# Fitting a helical minibinder to a response regulator domain

An asparagine stands out on one loop of our target, a response regulatory domain-containing protein. The starting design, a 63-residue minibinder, makes hydrogen bonds to it from its first helix, while its second helix lies across nearby leucines and isoleucines.

Target sequence: MNIVCVTSDPFFSQELVMQLSPSDHKLDLYTNGLTALSSVTESPPDIILIDNECESINSVILINLISRDSKFSRTDIHYLSNRISDPESFKKQHEVKKVWQKPLNATSIINYLK

Starting binder: HRLSKKTFKRAEEIAAALNDEHNEVEEEAEKGSTEELKALYYALENAAAAVFKIVVEQRILNQ

In silico complex, binder last:
């Protein structure tokens, strides 16, 4: 699978690289949400992981730009946040596939993808 | 078609400003939400999203 991750967390990024490197998945990492959006608009991934801590654009605005655009109809959106009180409501309101409560490790995400 | 360089720069600045105001209202709503504050939050979100979409489309055209 082609996976894009937008996060400012360098530990989580390193862990993702480490866990996915032996797999057949391809990972592209971004800290800047606008750079990520430009890249995925030209080549939509299978999965985008959006951390609530990303640069240059509010993470919810980024989610909505992707979820409202039919170009991403086959893209699963995962949201990583330490500020979610009602993940099921958030998933429905923003058409997100999965909400991950931070702190989390990349192993949890890799096991979900299996 | 492409925007002028000046207008594109203005769009980038507007998007950033709307994003900042959206973040401010988001923090305020966490402390005590009202229907009026929610309305402002969604208005800023929609405006920011619209301008960010233009900025991204222009970045792709300017590659």
């Amino acid at each position: 699978m082609n996976i894009v991750c937008v996060t400012s967390d360098p530990f989580f990024s390193q862990e993702l690289v480490m866990q996915l490197s032996p797999s057949d998945h391809k990972l592209d990492l971004y800290t800047n949400g606008l750079t990520a959006l430009s890249s995925v608009t030209e080549s939509p991934p299978d999965i985008i992981l959006i951390d609530n801590e990303c640069e240059s654009i509010n993470s919810v605005i980024l989610i909505n730009l992707i979820s409202r655009d039919s170009k991403f109809s086959r893209t699963d959106i995962h949201y990583l946040s330490n500020r979610i009180s009602d993940p099921e409501s958030f998933k429905k309101q923003h058409e997100v596939k999965k909400v991950w409560q931070k702190p989390l490790n990349a192993t949890s995400i890799i096991n979900y993808l299996k | 078609h492409r925007l002028s360089k000046k207008t594109f720069k203005r769009a980038e600045e507007i998007a950033a400003a709307l994003n900042d105001e959206h973040n401010e209202v988001e923090e305020e709503a966490e402390k005590g939400s009202t229907e009026e504050l929610k309305a402002l939050y969604y208005a800023l979100e929609n405006a920011a999203a619209a301008v960010f979409k233009i900025v991204v489309e222009q970045r792709i055209l300017n590659q």

Each variant carries replacements in the binder and is compared with the parent, the best design up to that point. All structures and changes in binding here come from computation, and none has been measured.

## The polar contacts

Gln63, at the binder's C-terminal tip, hydrogen-bonds to target Glu42. Would the Gln63 to Val variant bind less well than the parent?

Result: Yes, it is predicted to bind less well, and Gln63 stays. Valine finds no lasting contact, probably because its short, nonpolar side chain has no hydrogen bond to offer a carboxylate.

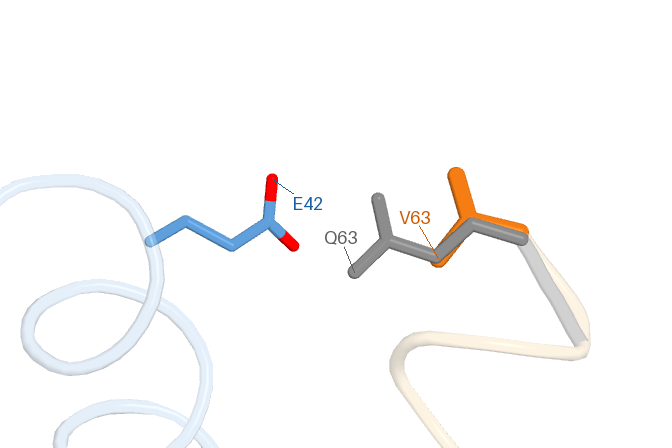
Gln63 to Val beside target Glu42, with the old side chain in gray, the new one in orange and the target in blue. Each close-up shows one of several predicted models, with close polar atoms joined by dashes; the text follows the consensus of the predictions, so the two can differ.

On the first helix, Glu26 hydrogen-bonds to target Asn58, the loop asparagine, and Glu30 forms a salt bridge with target Arg83. Do Glu26 to Thr and Glu30 to Gln together make the binder stickier?

Result: No, it is modelled as less sticky, and both are dropped. Neither new residue holds on to the target, and the bond from binder Gln63 to target Glu42 also disappears. Shorter reach and lost negative charge are plausible causes, though the two replacements cannot be judged separately.

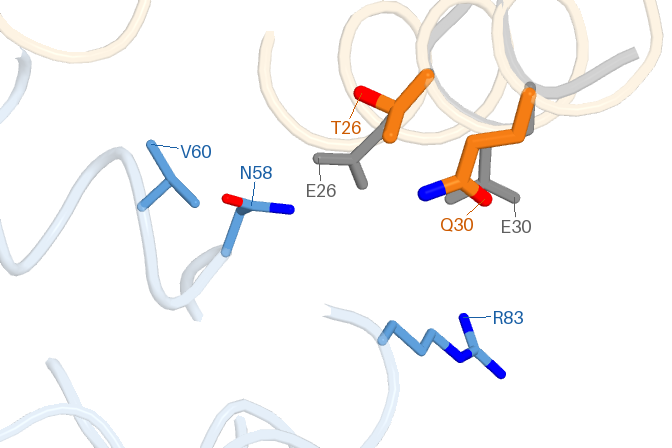
Glu26 to Thr and Glu30 to Gln, with target Asn58, Val60 and Arg83.

Binder Asn19, also on the first helix, rests against target Ile57 and hydrogen-bonds to the backbone of target Asn58. True or false: Asn19 to Thr would boost affinity.

Result: False; predicted affinity falls sharply, so Asn19 stays. The binder can no longer be placed on the target with confidence. Threonine is polar but shorter, and may be unable to reach the loop's backbone.

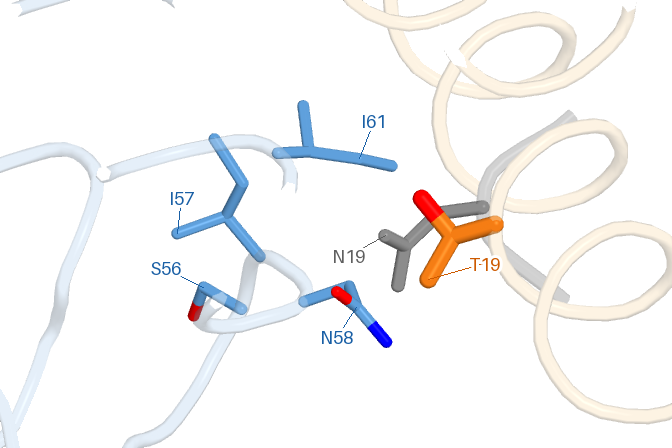
Asn19 to Thr near target Ser56, Ile57, Asn58 and Ile61.

## Around the target's Asn58 and Ile61

One helical turn along, binder His22 lies against target Asn58 and Ile61. Would the His22 to Phe variant bind less well than the parent?

Result: No, it is predicted to bind better, and it becomes the parent. Phenylalanine touches the same residues, while binder Ile60 gains contact with target Ser38. A flat ring without histidine's polar nitrogens probably suits the greasy side chain of target Ile61 better.

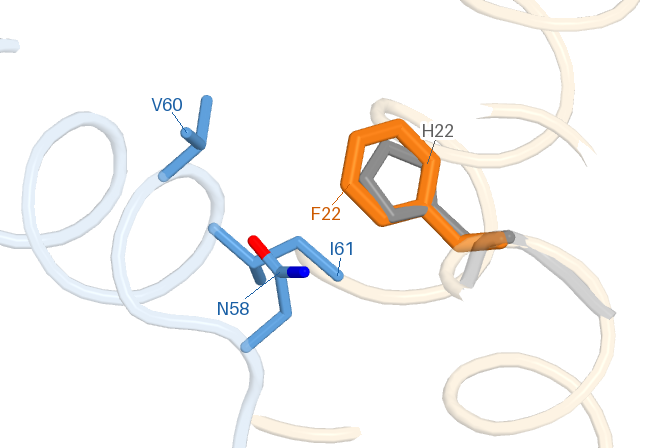
His22 to Phe with target Asn58, Val60 and Ile61.

Next door, binder Asn23 hydrogen-bonds to target Asn58. Does Asn23 to Asp make the binder stickier?

Result: No, it is computed to be about equally sticky, and the parent stands. Aspartate keeps the hydrogen bond. It has nearly the same shape as asparagine, and its charge seems to add little here.

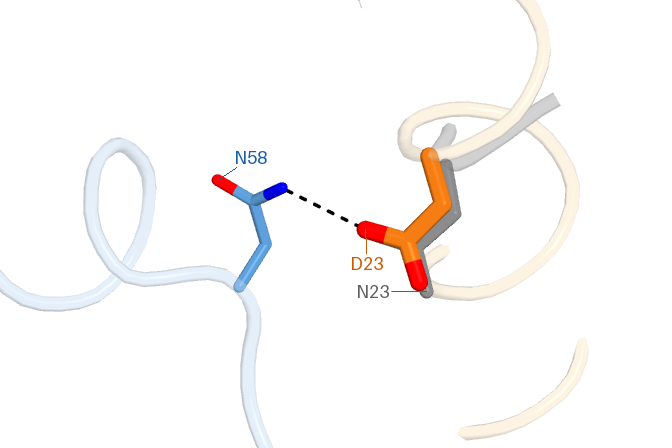
Asn23 to Asp beside target Asn58.

## Along the second helix

Binder Phe52 sits among target Leu34, Ile57 and Ile61. True or false: Phe52 to Ile would raise affinity.

Result: False; predicted affinity stays level, and Phe52 is kept. Isoleucine still touches target Ile57 and trades the other partners for target Leu65. This nonpolar patch apparently accepts more than one hydrophobic shape.

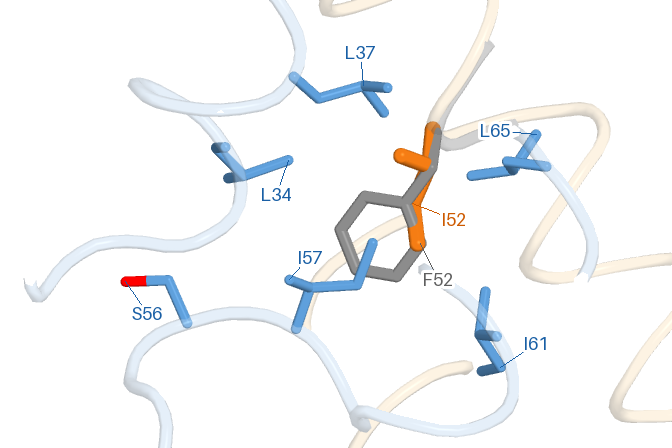
Phe52 to Ile among target Leu34, Ile57, Ile61 and Leu65.

In the parent, Glu45 hydrogen-bonds to target Asn64 and forms a salt bridge with target Arg68, while Ala16, on the first helix, has no stable contact. Would a variant with Ala16 to Ser and Glu45 to Lys bind less well?

Result: No, it is expected to bind about as well, and the parent is unchanged. Ser16 stays out of the interface. Lys45 lies against target Val60 and Asn64 and hydrogen-bonds to target His94. Binder Tyr42 and Ala48 also settle against the target, while binder Arg59 leaves target Leu34. The new contacts may make up for the missing salt bridge.

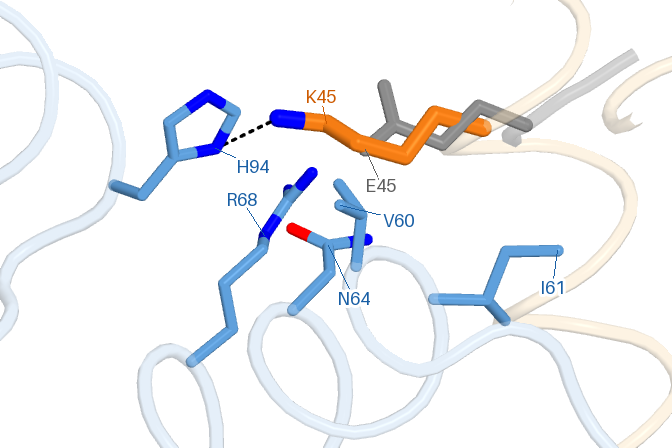
Glu45 to Lys with target Val60, Asn64, Arg68 and His94.

Near the end of the second helix, Ile60 covers target Ser38, Thr41 and Glu42. Does Ile60 to Ser make the binder stickier?

Result: No, it is predicted to be less sticky, and Ile60 stays. Serine makes no persistent contact, and a few contacts shift elsewhere along the helix. Even polar target residues have carbon atoms to lean on, and serine is probably too small to cover them.

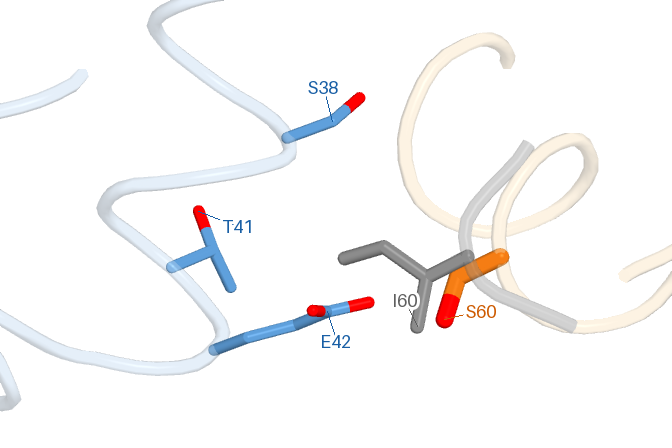
Ile60 to Ser opposite target Ser38, Thr41 and Glu42.

## The target loop and the helix beside it

Binder Asn19 still touches target Ile57 and bonds to the backbone of target Asn58. True or false: Asn19 to Leu would boost affinity.

Result: False; computed affinity drops steeply, and the variant is set aside. Leucine touches both target residues but makes no hydrogen bond, and several second-helix contacts go, including the salt bridge to target Arg68. Since leucine is close to asparagine in size, the missing amide is the likely problem.

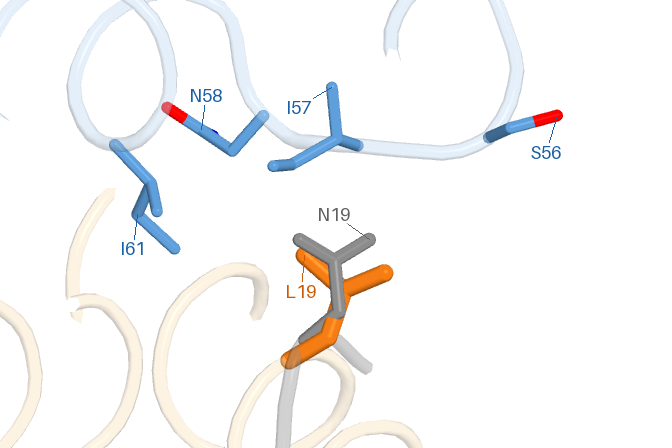
Asn19 to Leu near target Ser56, Ile57, Asn58 and Ile61.

The ring of binder Phe22 leans on target Asn58 and Ile61. Would the Phe22 to Ile variant bind less well than the parent?

Result: Yes, far less well by prediction, so Phe22 stays. Isoleucine touches the same target residues, so the contacts alone do not explain the loss. Both histidine and phenylalanine have flat rings, and that shape may matter more than greasiness alone.

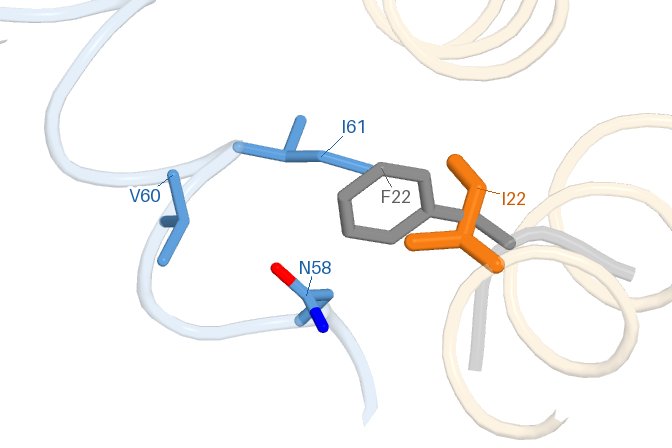
Phe22 to Ile with target Asn58, Val60 and Ile61.

In this parent, Glu26 hydrogen-bonds to target Asn58 and forms a salt bridge with target Arg83, while Ala49 on the second helix touches target Leu65. Do Glu26 to Asp and Ala49 to Leu make the binder stickier?

Result: No, it is modelled as less sticky, and neither is kept. Asp26 only grazes target Asn58. Leu49 spreads over target Ile61, Asn64 and Leu65, while binder Glu45 loses its salt bridge to target Arg68. Aspartate may be too short, leucine may crowd its neighbors, or both.

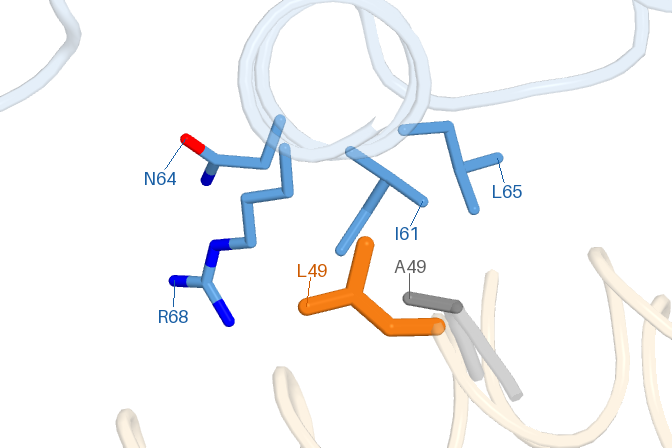
Ala49 to Leu with target Ile61, Asn64, Leu65 and Arg68.

Back at the loop, binder Asn19 has its contact with target Ile57 and its bond to the backbone of target Asn58. True or false: Asn19 to His would increase affinity.

Result: False; predicted affinity goes down, and Asn19 remains. Histidine touches both target residues and keeps the backbone hydrogen bond, which may be why it costs less than threonine or leucine. Its bulkier ring may still nudge the binder, as second-helix contacts rearrange and the salt bridge to target Arg68 breaks.

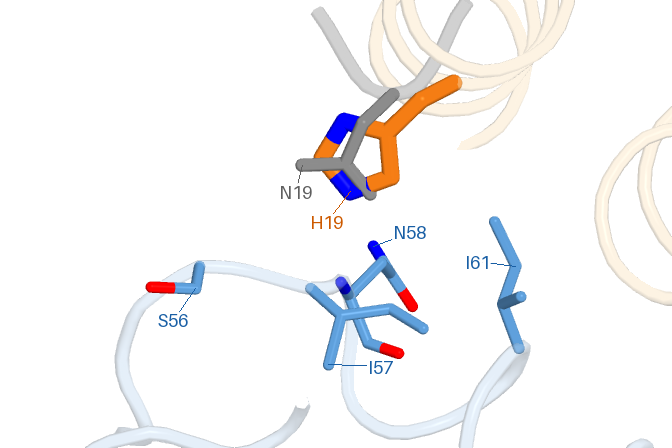
Asn19 to His near target Ser56, Ile57, Asn58 and Ile61.

At that same spot, where the parent meets target Ile57 and the Asn58 backbone, would the Asn19 to Val variant bind less well?

Result: Yes, it is predicted to bind far less well, and it is discarded. As with threonine, no reliable binding arrangement emerges. Both side chains are short and branch close to the backbone, a shape that is less comfortable in a helix, and valine has no polar group to bond with the loop.

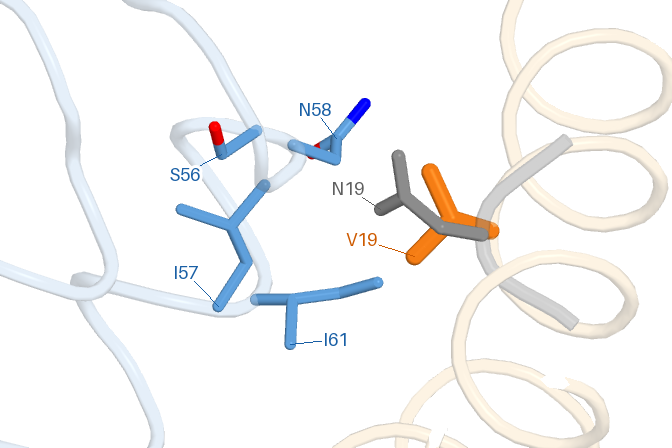
Asn19 to Val near target Ser56, Ile57, Asn58 and Ile61.

## The hydrophobic face and its rim

On the second helix, Val56 nestles against target Leu37 and Ser38. Does Val56 to Ile make the binder stickier?

Result: No, it is computed to be about equally sticky, and Val56 stays. Isoleucine touches target Leu34 and Leu37, while target Ser38 loses contact with both this position and binder Ile60. The extra carbon seems to move the packing without improving it.

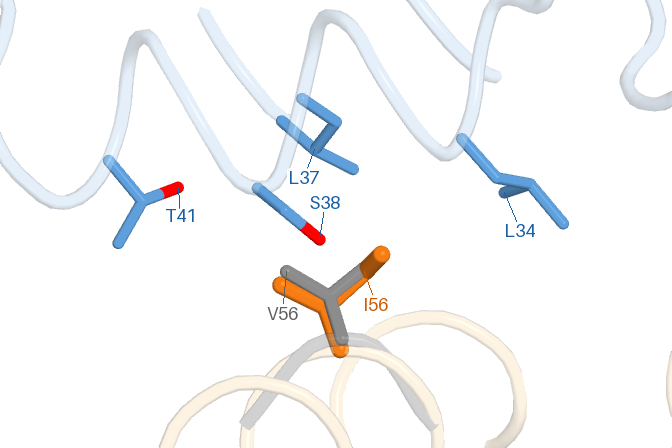
Val56 to Ile with target Leu34, Leu37, Ser38 and Thr41.

Earlier in that helix, Asn46 hydrogen-bonds to target Arg68, and Ala48 just brushes target Ile61. True or false: Asn46 to Phe with Ala48 to Thr would boost affinity.

Result: True, predicted affinity goes up, and this variant becomes the parent. Thr48 and binder Glu45 now press against target Ile61, which binder Phe52 lets go. Phe46 gives up the hydrogen bond and has no regular target partner. Closer packing around target Ile61 is a plausible explanation, but neither replacement is tested alone, so the credit belongs to the pair.

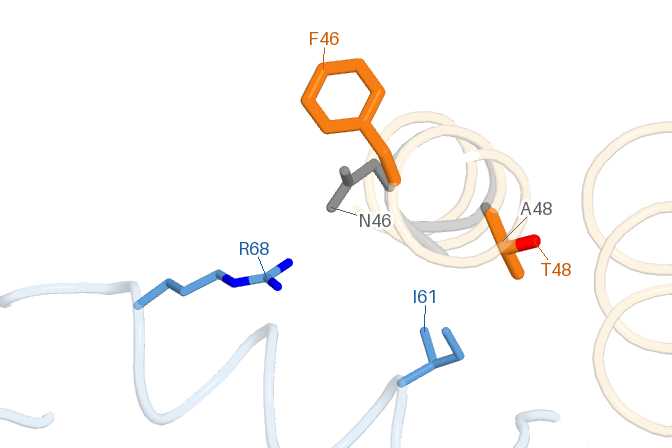
Asn46 to Phe and Ala48 to Thr, with target Ile61 and Arg68.

In the new parent, Val56 meets target Leu37 and Ser38, and Ile60 meets target Thr41 and Glu42. Would a variant with Val56 to Met and Ile60 to Val bind less well?

Result: Yes, it is expected to bind less well, and both are dropped. Methionine adds contact with target Leu34, but the new valine no longer holds the target, and binder Arg59 and Gln63 lose their partners. As with serine, a smaller side chain at binder position 60 may loosen this end, though methionine could share the blame.

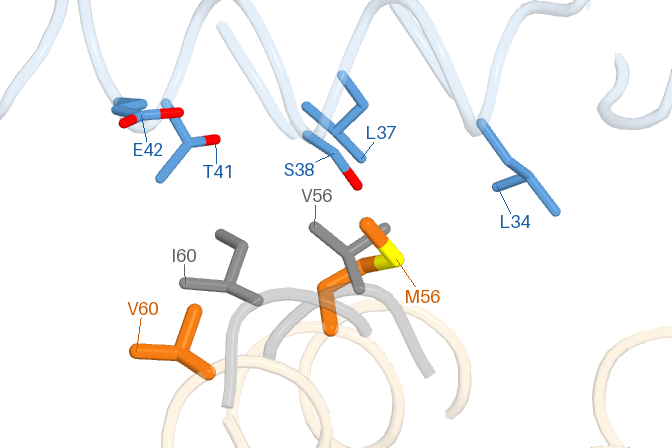
Val56 to Met and Ile60 to Val, with target Leu34, Leu37, Ser38, Thr41 and Glu42.

Binder Phe22 lies on target Asn58 and Ile61, and binder Phe52 on target Leu34 and Ile57. Do Phe22 to Ala and Phe52 to Leu make the binder stickier?

Result: No, it is predicted to be much less sticky, and both rings stay. Ala22 scarcely reaches target Ile61, while Leu52 touches target Ile57 and Leu65. Isoleucine at binder position 52 makes those same contacts at little cost, so the lost ring at 22 is the likelier cause, although this variant does not isolate it.

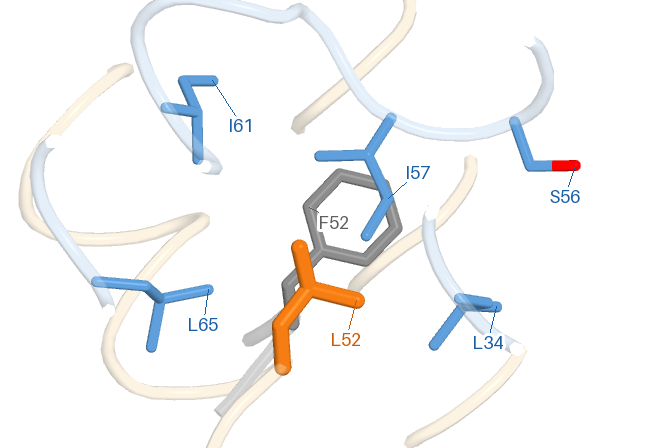
Phe52 to Leu among target Leu34, Ile57, Ile61 and Leu65.

At the rim, Glu27 on the first helix makes only glancing contact with target Arg83. True or false: Glu27 to Arg would raise affinity.

Result: False; modelled affinity stays level, and the parent is kept. The new arginine is just as marginal a partner for target Arg83. This position is probably too loosely engaged for a charge reversal to matter.

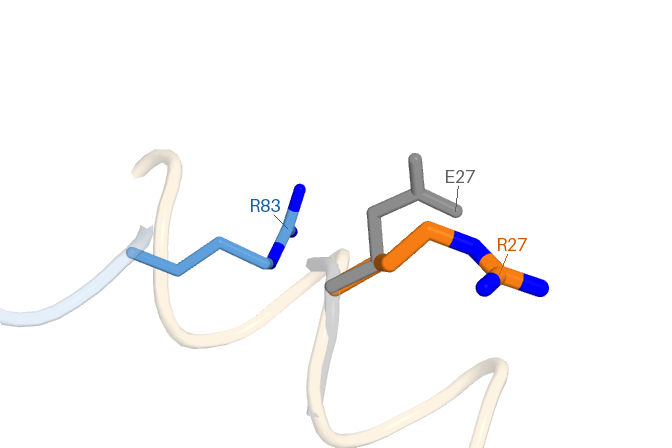
Glu27 to Arg near target Arg83.

## What this target wants from a binder

The best design carries His22 to Phe, Asn46 to Phe and Ala48 to Thr. It is predicted to bind far better than the starting design, with a confidently modelled interface.

Final binder: HRLSKKTFKRAEEIAAALNDEFNEVEEEAEKGSTEELKALYYALEFATAAVFKIVVEQRILNQ

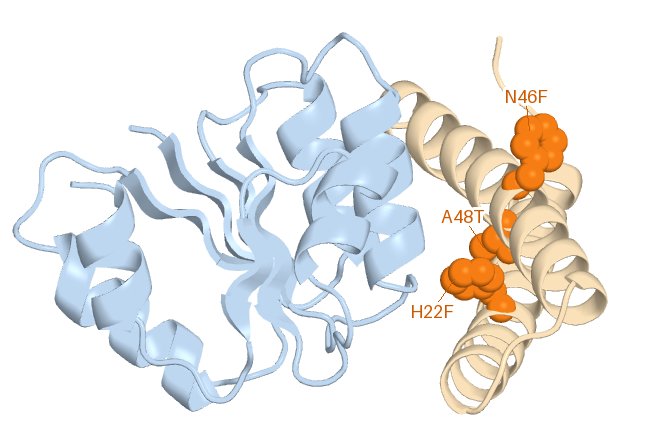
The final complex, with the target in pale blue, the binder in pale orange and the side chains that differ from the start as orange spheres.

Above all, the predictions favor a precise fit around target Ile57, Asn58 and Ile61. Binder position 19 does best with asparagine bonded to the loop's backbone: histidine is poorer, and threonine, valine and leucine are far poorer. Position 22 does best with phenylalanine's flat, nonpolar ring. Position 23 accepts asparagine or aspartate, and the glutamates at 26 and 30, facing target Asn58 and Arg83, look worth keeping, though that evidence comes from paired replacements.

On the binder's second helix, the predictions favor Phe46 and Thr48 together, hydrophobic side chains at 52 and 56 with some freedom of shape, isoleucine at 60 and, just beyond the helix, glutamine at 63 to bond with target Glu42. Variants that reverse the charge at binder position 27 or 45 show no clear predicted gain or loss. The moves to avoid are giving up the amide at 19 or 63, removing the ring at 22, shrinking the side chain at 60, and combining a shorter acid at 26 with a bulkier residue at 49.